# Designing a minibinder for a RelE/ParE family toxin

A tryptophan juts from one helix of the target, a bacterial RelE/ParE family toxin from a type II toxin-antitoxin system. The site around it spans helices and a strand, and the binder has 91 residues. Every structure and binding outcome here is a computed prediction, not a laboratory measurement.

Target sequence: MQCTTHYPTREKVISRTTLRLTDAAASDLAEIWKHIAVEASEEIATRFLTCVVARFDQVLRFPMSGSPRPQLATHLRVIFHDNYAIYYLPRLNEIVIVRVLHGSRDLEAIAEEEGFAL

Starting binder: MKKKIIKIAKKVLKALGISPKTIEFFVKAVENSKDDDPLEILYYLAKEGPKLKESKNSEGKKDISKILVKLRIALLFAFNNGGDVEFTFDQ

The predicted pose of the binder on its target:
Amino acid sequence: MQCTTHYPTREKVISRTTLRLTDAAASDLAEIWKHIAVEASEEIATRFLTCVVARFDQVLRFPMSGSPRPQLATHLRVIFHDNYAIYYLPRLNEIVIVRVLHGSRDLEAIAEEEGFAL
Amino acid sequence: MKKKIIKIAKKVLKALGISPKTIEFFVKAVENSKDDDPLEILYYLAKEGPKLKESKNSEGKKDISKILVKLRIALLFAFNNGGDVEFTFDQ
């Protein structure tokens, strides 16, 4: 599985950036990892995480590159890996990873339960 | 850079309430790995991670799979960024 993309190495939008993973996003990723590990292998599940981290690096370099989703939460943006949506908030000195959800998930139900709130 | 990996792993595992003895076990496992390749180290940790469950965490209700995912992501992030970007978890 090839997930690496070419990035300009000298283009940093934010000079000091923290990536913050919410508890909800960590839980999302743990459930996805377990699902892939059971259905395929632990190696494939670990490579999935490698691809997700590459996307985190992409939003760190280009915080506004994701598509806005204001209907789900103020300032929320999304970037994709495969069929998974990575929801994040760009802030002054940090990127907050809010959720990681399969595209089949009911986003309105999740938002009604405050699933995109910090 | 195994030293950086070990530093991050200790910090994450301590924050998640893992015992010092179990943390030292993971540190030795990383030190004994034959490879500085981030993917090989992560594969090794994934293989060793279920052993934390066998160590009977004191809380008994902690989600070991979530702890291991947090550790894997933190290590992957540190490898990809060479430590230039800080990675944190919610409190």

Initially, the binder's helix 4 lies along the target's helices, including that tryptophan, Trp33, while its tail pairs backbone to backbone with target Leu19 and Leu21. Each mutant is made from and compared with the incumbent, the best design so far. Mutations always refer to the binder.

## Y43Q, N81Y and E86T

Q: What follows from changing helix 3, helix 4 and the tail together?

A: The mutant is predicted to bind more tightly and becomes the incumbent. Binder Gln43 reaches target Thr46, where tyrosine made no lasting contact. Tyr81 packs against target Ile14 and Leu60 and hydrogen-bonds to Asp57, which asparagine only grazed. Thr86 trades a salt bridge with target Arg16 for a backbone hydrogen bond to Thr17. Any of these could contribute.

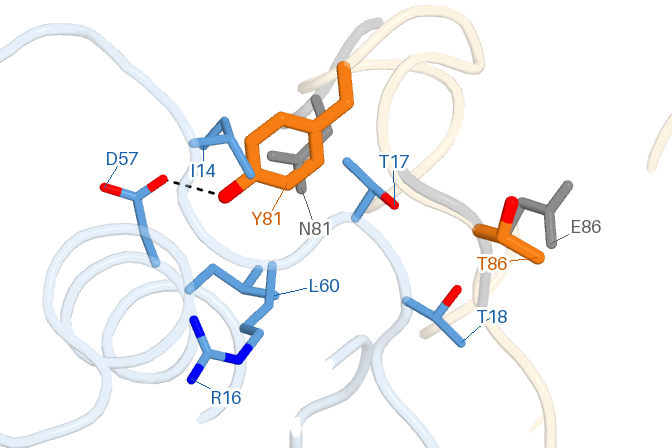
E86T and N81Y near target Ile14, Arg16, Thr17, Asp57 and Leu60, with old side chains gray, new ones orange and target residues blue. In every panel, a dashed line is a polar contact in that particular model; the text follows the consensus of the predictions, so the two can differ.

## R72Y and I73K

Q: How do tyrosine and lysine fare in helix 4?

A: Predicted binding is far weaker, with no reliable placement on the target. Binder Arg72 lay against target Trp33 and Leu49, and Ile73 against Val53. Burying lysine's charge there is probably costly, and the rigid tyrosine may also fit poorly.

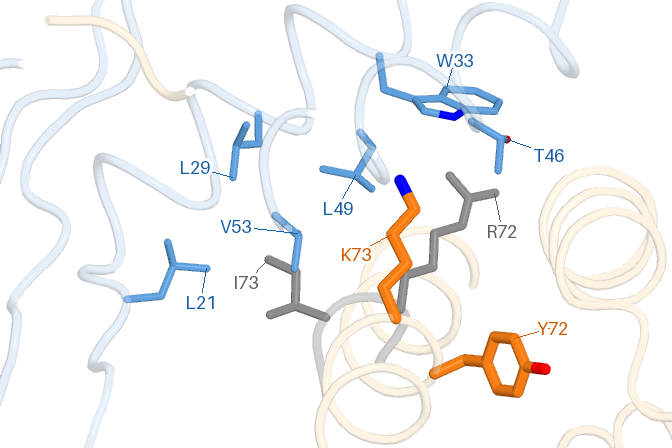
R72Y and I73K laid onto the earlier pose, near target Trp33, Leu49 and Val53.

## L76K, F77H and Q91N

Q: What if helix 4 becomes more polar and the terminal side chain shorter?

A: The modelled interaction gets much weaker, and the pose is uncertain. Binder Leu76 covered target Thr50 and Val53, while Phe77 met Leu19, Val53, Phe56 and Leu60. Either replacement could disturb this greasy surface. Binder Gln91 had no steady contact to lose.

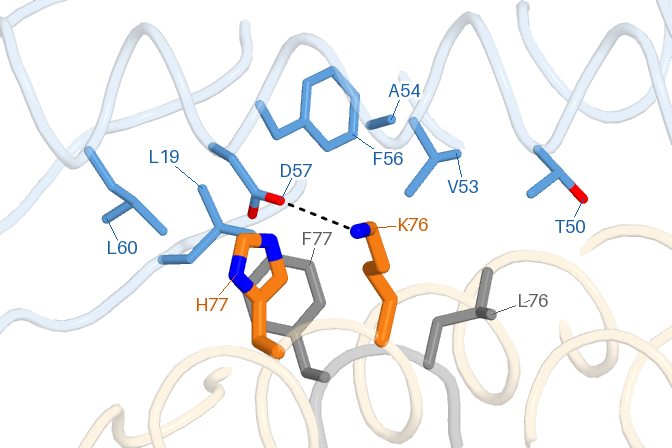
F77H and L76K near target Leu19, Thr50, Val53, Phe56 and Leu60.

## K70W, F77M and T88W

Q: What do two tryptophans and a methionine do?

A: They are expected to hurt greatly, leaving no dependable pose. Binder Lys70 only brushed target Asp23 and Ala26, and Thr88 bonded to the target strand through its backbone. Tryptophan may crowd either spot, but Phe77's packing is altered too, so the cause is unresolved.

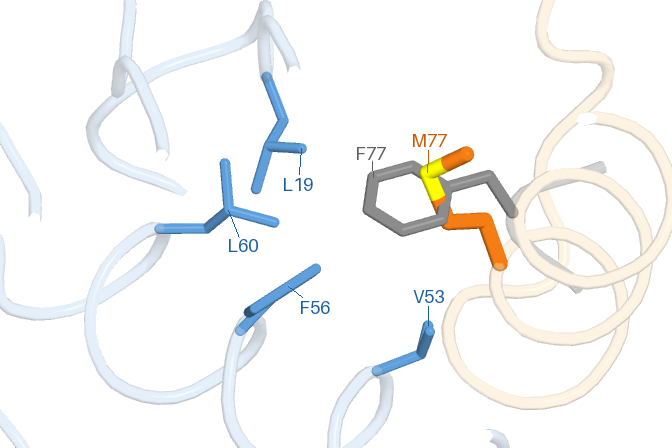
F77M laid onto the earlier pose, near target Leu19, Val53, Phe56 and Leu60.

## T88D and F89P

Q: How does the tail respond to aspartate and proline?

A: The pair is predicted to impair binding severely, and no convincing complex emerges. Binder Phe89 scarcely met target Leu21, but neighboring Thr88 made backbone bonds to Leu19 and Leu21. Proline restricts the backbone and lacks an amide hydrogen, so it may disrupt that pairing.

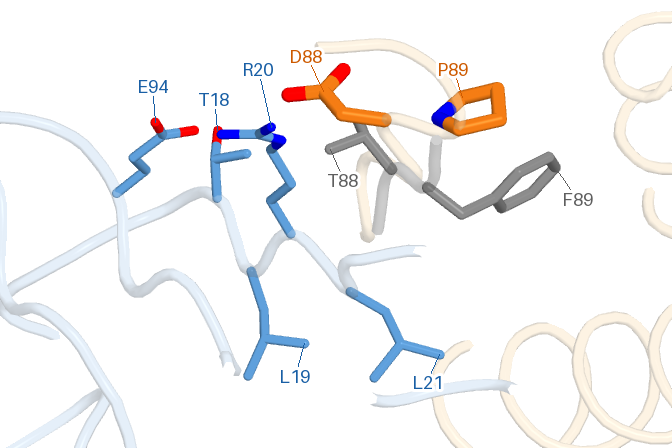
T88D and F89P laid onto the earlier pose, near target Leu19, Arg20 and Leu21.

## K66R, T86R and D90P

Q: What comes of two arginines and a proline?

A: This mutant is predicted to bind far more weakly, without a trustworthy pose. Binder Lys66 bonded to target Asp23 and Ser27, Thr86 to the backbone of Thr17 and Leu19, and Asp90 to Arg20 and the Leu21 backbone. With all these polar anchors changed, none can be singled out.

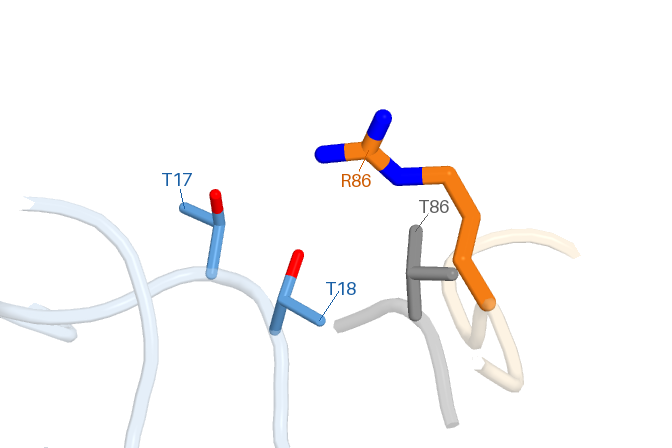
T86R laid onto the earlier pose, near target Thr17 and Thr18.

## V69I, R72N and T88A

Q: What happens when one side chain grows and two shrink?

A: The combination is expected to hurt. Binder Ile69 adds target Trp33 and Leu49 to valine's contacts, and Ala88 keeps its backbone bonds. Asn72, however, leaves Trp33 and Leu49 and only skims Thr46 and Thr50. Losing arginine's long hydrocarbon stem plausibly outweighs the gain.

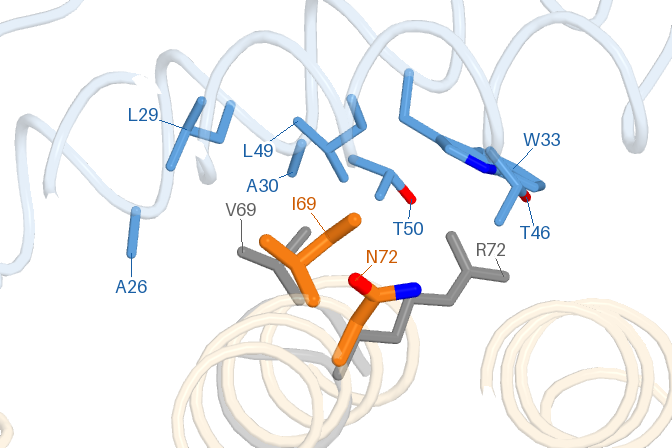
V69I and R72N near target Leu29, Ala30, Trp33 and Leu49.

## Q43N, Y81L and D84A

Q: What is the effect of trimming three side chains?

A: Modelled binding weakens sharply, and the binder has no assured position. Binder Gln43 touched target Thr46, while Asp84 hardly met Thr17. Leucine at 81 cannot supply tyrosine's hydrogen bond to target Asp57, which may be part of the loss.

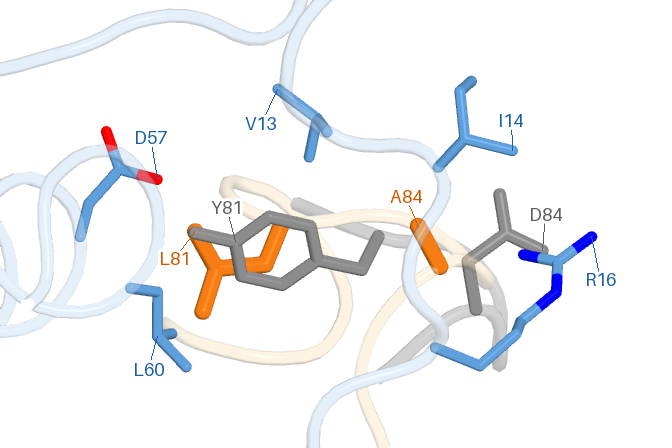
Y81L and D84A near target Ile14, Arg16, Asp57 and Leu60.

## R72M, F77H and G83Q

Q: How do methionine and histidine in helix 4 fare alongside a loop glutamine?

A: They are predicted to improve binding greatly, giving a new incumbent. Binder Met72 keeps arginine's contacts with target Trp33 and Leu49, and an uncharged chain probably suits them better. Binder Leu68 also reaches Trp33. His77 retains only target Leu19 from phenylalanine's contacts, and Gln83, like glycine, stays clear of the target. Histidine is evidently acceptable here, casting suspicion on L76K in their earlier combination.

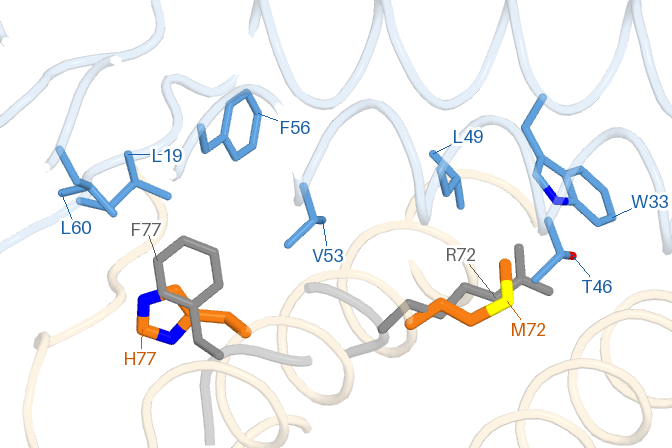
R72M and F77H near target Leu19, Trp33, Leu49 and Val53.

## I18A and L76K

Q: What about a loop alanine with lysine in helix 4?

A: The mutant is predicted to bind much more weakly and cannot be placed with confidence. Binder Leu76 covered target Leu49, Thr50 and Val53, an unwelcoming place for a charge. Binder Ile18 had no stable target contact, although shrinking it could affect the fold.

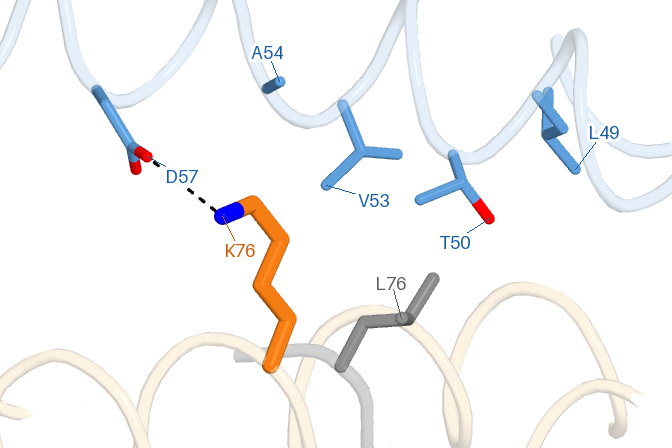
L76K near target Leu49, Thr50 and Val53.

## A46H, N80M and T88Y

Q: What do larger side chains do in helix 3, helix 4 and the tail?

A: They are expected to hurt badly. Yet binder His46 meets target Trp33 and hydrogen-bonds to Glu42, and Met80 packs against Thr50 and Val53, where both predecessors made only glancing contact. Tyr88 adds target Arg20. Some contacts vanish, including binder Leu68's with Trp33, but these changes do not readily explain so large a drop.

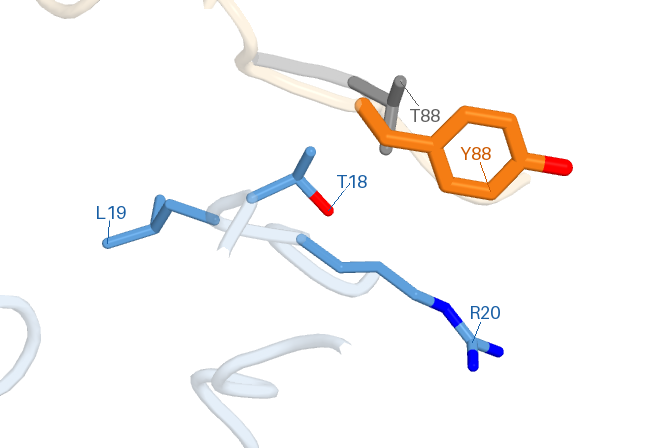
T88Y near target Thr18, Leu19 and Arg20.

## M72Y, F89N and D90I

Q: How does tyrosine in helix 4 combine with two tail mutations?

A: The modelled interaction becomes far weaker, and its geometry is unreliable. The mutant gives up binder Met72 against target Trp33 and Leu49, Phe89 against Leu21, and Asp90's salt bridge to Arg20. Tyrosine at 72 again accompanies a large loss, though never alone.

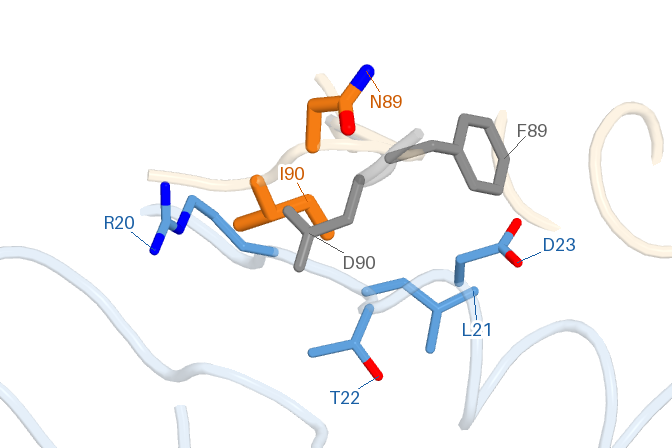
D90I and F89N near target Arg20, Leu21, Thr22 and Asp23.

## Q43K, K66Y and F87M

Q: What results from a lysine, a tyrosine and a methionine?

A: Predicted binding falls steeply, with no credible pose. Tyrosine cannot reproduce binder Lys66's salt bridge to target Asp23. Binder Gln43's hydrogen bond to the target Glu43 backbone and Phe87's packing on Leu19 and Leu21 are also at risk.

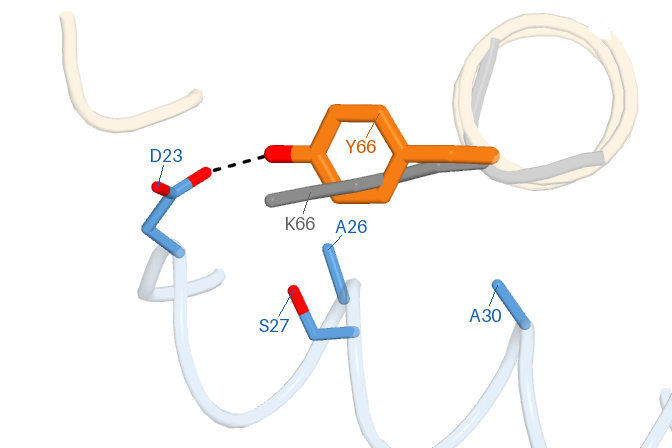
K66Y near target Asp23, Ala26, Ser27 and Ala30.

## Y81T and T88D

Q: How does a tail aspartate fare with threonine in helix 4?

A: The pair is expected to help, and the mutant takes over as incumbent. Binder Asp88 forms a salt bridge with target Arg20 and keeps its backbone bond to Leu21, though not Leu19, suggesting that the tail slides. Thr81 gives up tyrosine's hydrogen bond and hydrophobic contacts but still touches target Asp57, which now hydrogen-bonds to binder His77 and Asn80. Aspartate's earlier loss may therefore owe more to F89P.

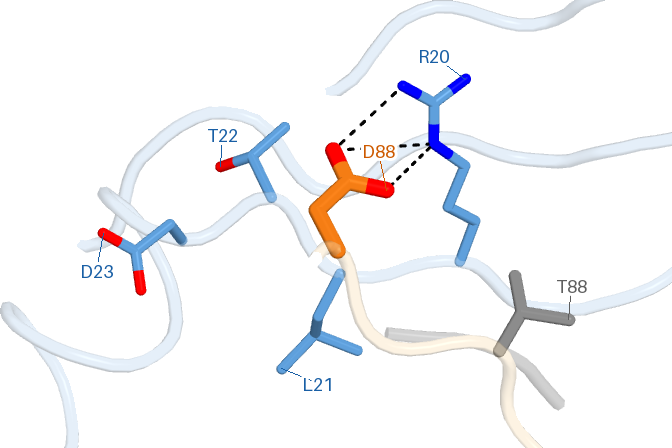
T88D, with the old binder laid onto the new pose, near target Arg20, Leu21 and Thr22.

## T22V, Q43M and L76K

Q: What follows from one mutation each in helices 2, 3 and 4?

A: Together they are predicted to impair binding greatly. Binder position 22 remains off the interface. Met43 adds contact with target Arg47 but loses the hydrogen bond to Glu43's backbone. Lys76 touches target Thr50 and Val53 but drops Leu49, consistent with a poor hydrophobic fit.

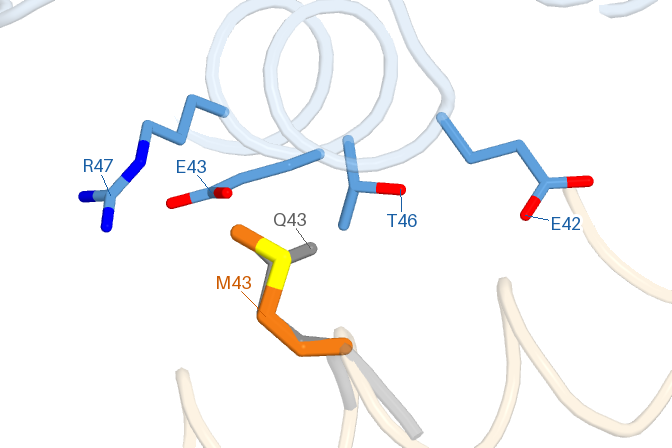
Q43M near target Glu43, Thr46 and Arg47.

## D35S, S65T and D90P

Q: What if two aspartates go and a serine becomes threonine?

A: The modelled interaction gets stronger, so this becomes the incumbent. Binder Thr65 packs against target Trp33, whereas serine met Lys34. Ser35, like its predecessor, has no lasting contact. Binder Asp90 had come to lie near target Asp23, and Pro90 replaces that likely repulsion with packing. Proline may suit now because position 90 no longer bonds to the target strand.

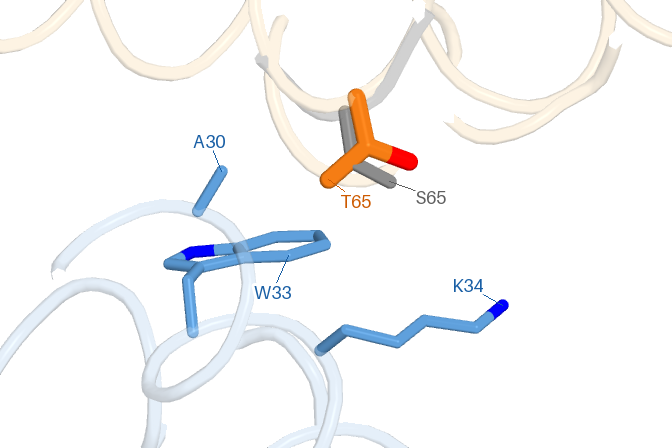
S65T near target Ala30, Trp33 and Lys34.

## L42S, Q83N and F89W

Q: What do two smaller side chains and a larger tail ring do?

A: The mutant is predicted to bind more weakly. Binder Ser42 only grazes target Thr46, where leucine packed, and binder Leu68 loses Trp33. Positions 83 and 89 remain marginal, so reduced helical packing is a plausible cause.

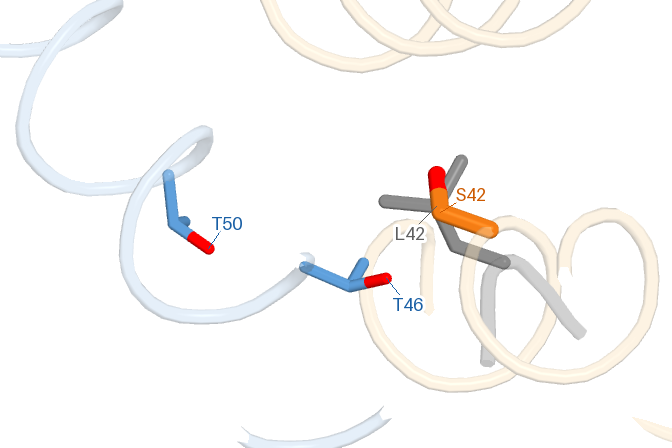
L42S near target Thr46 and Thr50.

## I5Q and L76K

Q: How does glutamine in helix 1 combine with lysine in helix 4?

A: They are expected to hurt substantially. Binder position 5 stays away from the target, while Lys76 again keeps target Thr50 and Val53 but loses Leu49. Every mutant carrying L76K shows a large predicted loss, which implicates the lysine, although I5Q could also disturb the fold.

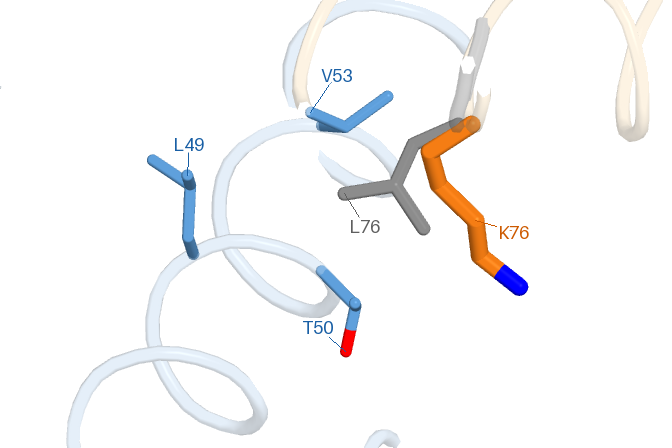
L76K near target Leu49, Thr50 and Val53.

## What this target wants

The overall best design carries D35S, Y43Q, S65T, R72M, F77H, N81T, G83Q, E86T, T88D and D90P. It is predicted to bind far more tightly than the start, through a confidently modelled interface.

Its sequence: MKKKIIKIAKKVLKALGISPKTIEFFVKAVENSKSDDPLEILQYLAKEGPKLKESKNSEGKKDITKILVKLMIALLHAFNTGQDVTFDFPQ

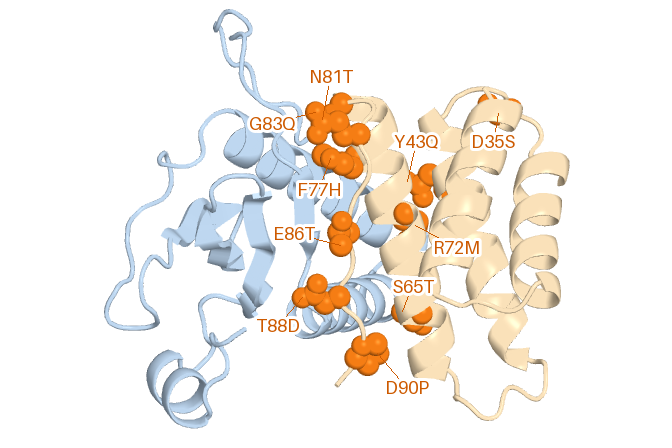
The final complex, with the target pale blue, the binder pale orange and side chains that differ from the start as orange spheres.

The predictions favor a hydrophobic face on binder helix 4, with Leu68, Val69, Met72, Ile73 and Leu76 covering target Leu29, Trp33, Leu49 and Val53, and Thr65 also touching Trp33. Polar partners flank it: binder Lys66 and Lys70 pair with target Asp23, while His77 and Asn80 hydrogen-bond to Asp57. From helix 3, Leu42 and Gln43 rest against target Thr46.

In the tail, they favor backbone pairing from binder Thr86 and Asp88 to target Leu19 and Leu21, with Phe87 packing on Leu21. An acid suits target Arg20, and an uncharged residue suits position 90 beside Asp23.

The predictions argue most consistently against lysine at binder 76. They also disfavor lysine at 73, tyrosine or asparagine at 72, replacing Lys66, large aromatics at 88 and proline within the paired stretch. Since every mutation comes with others, these preferences remain inferences.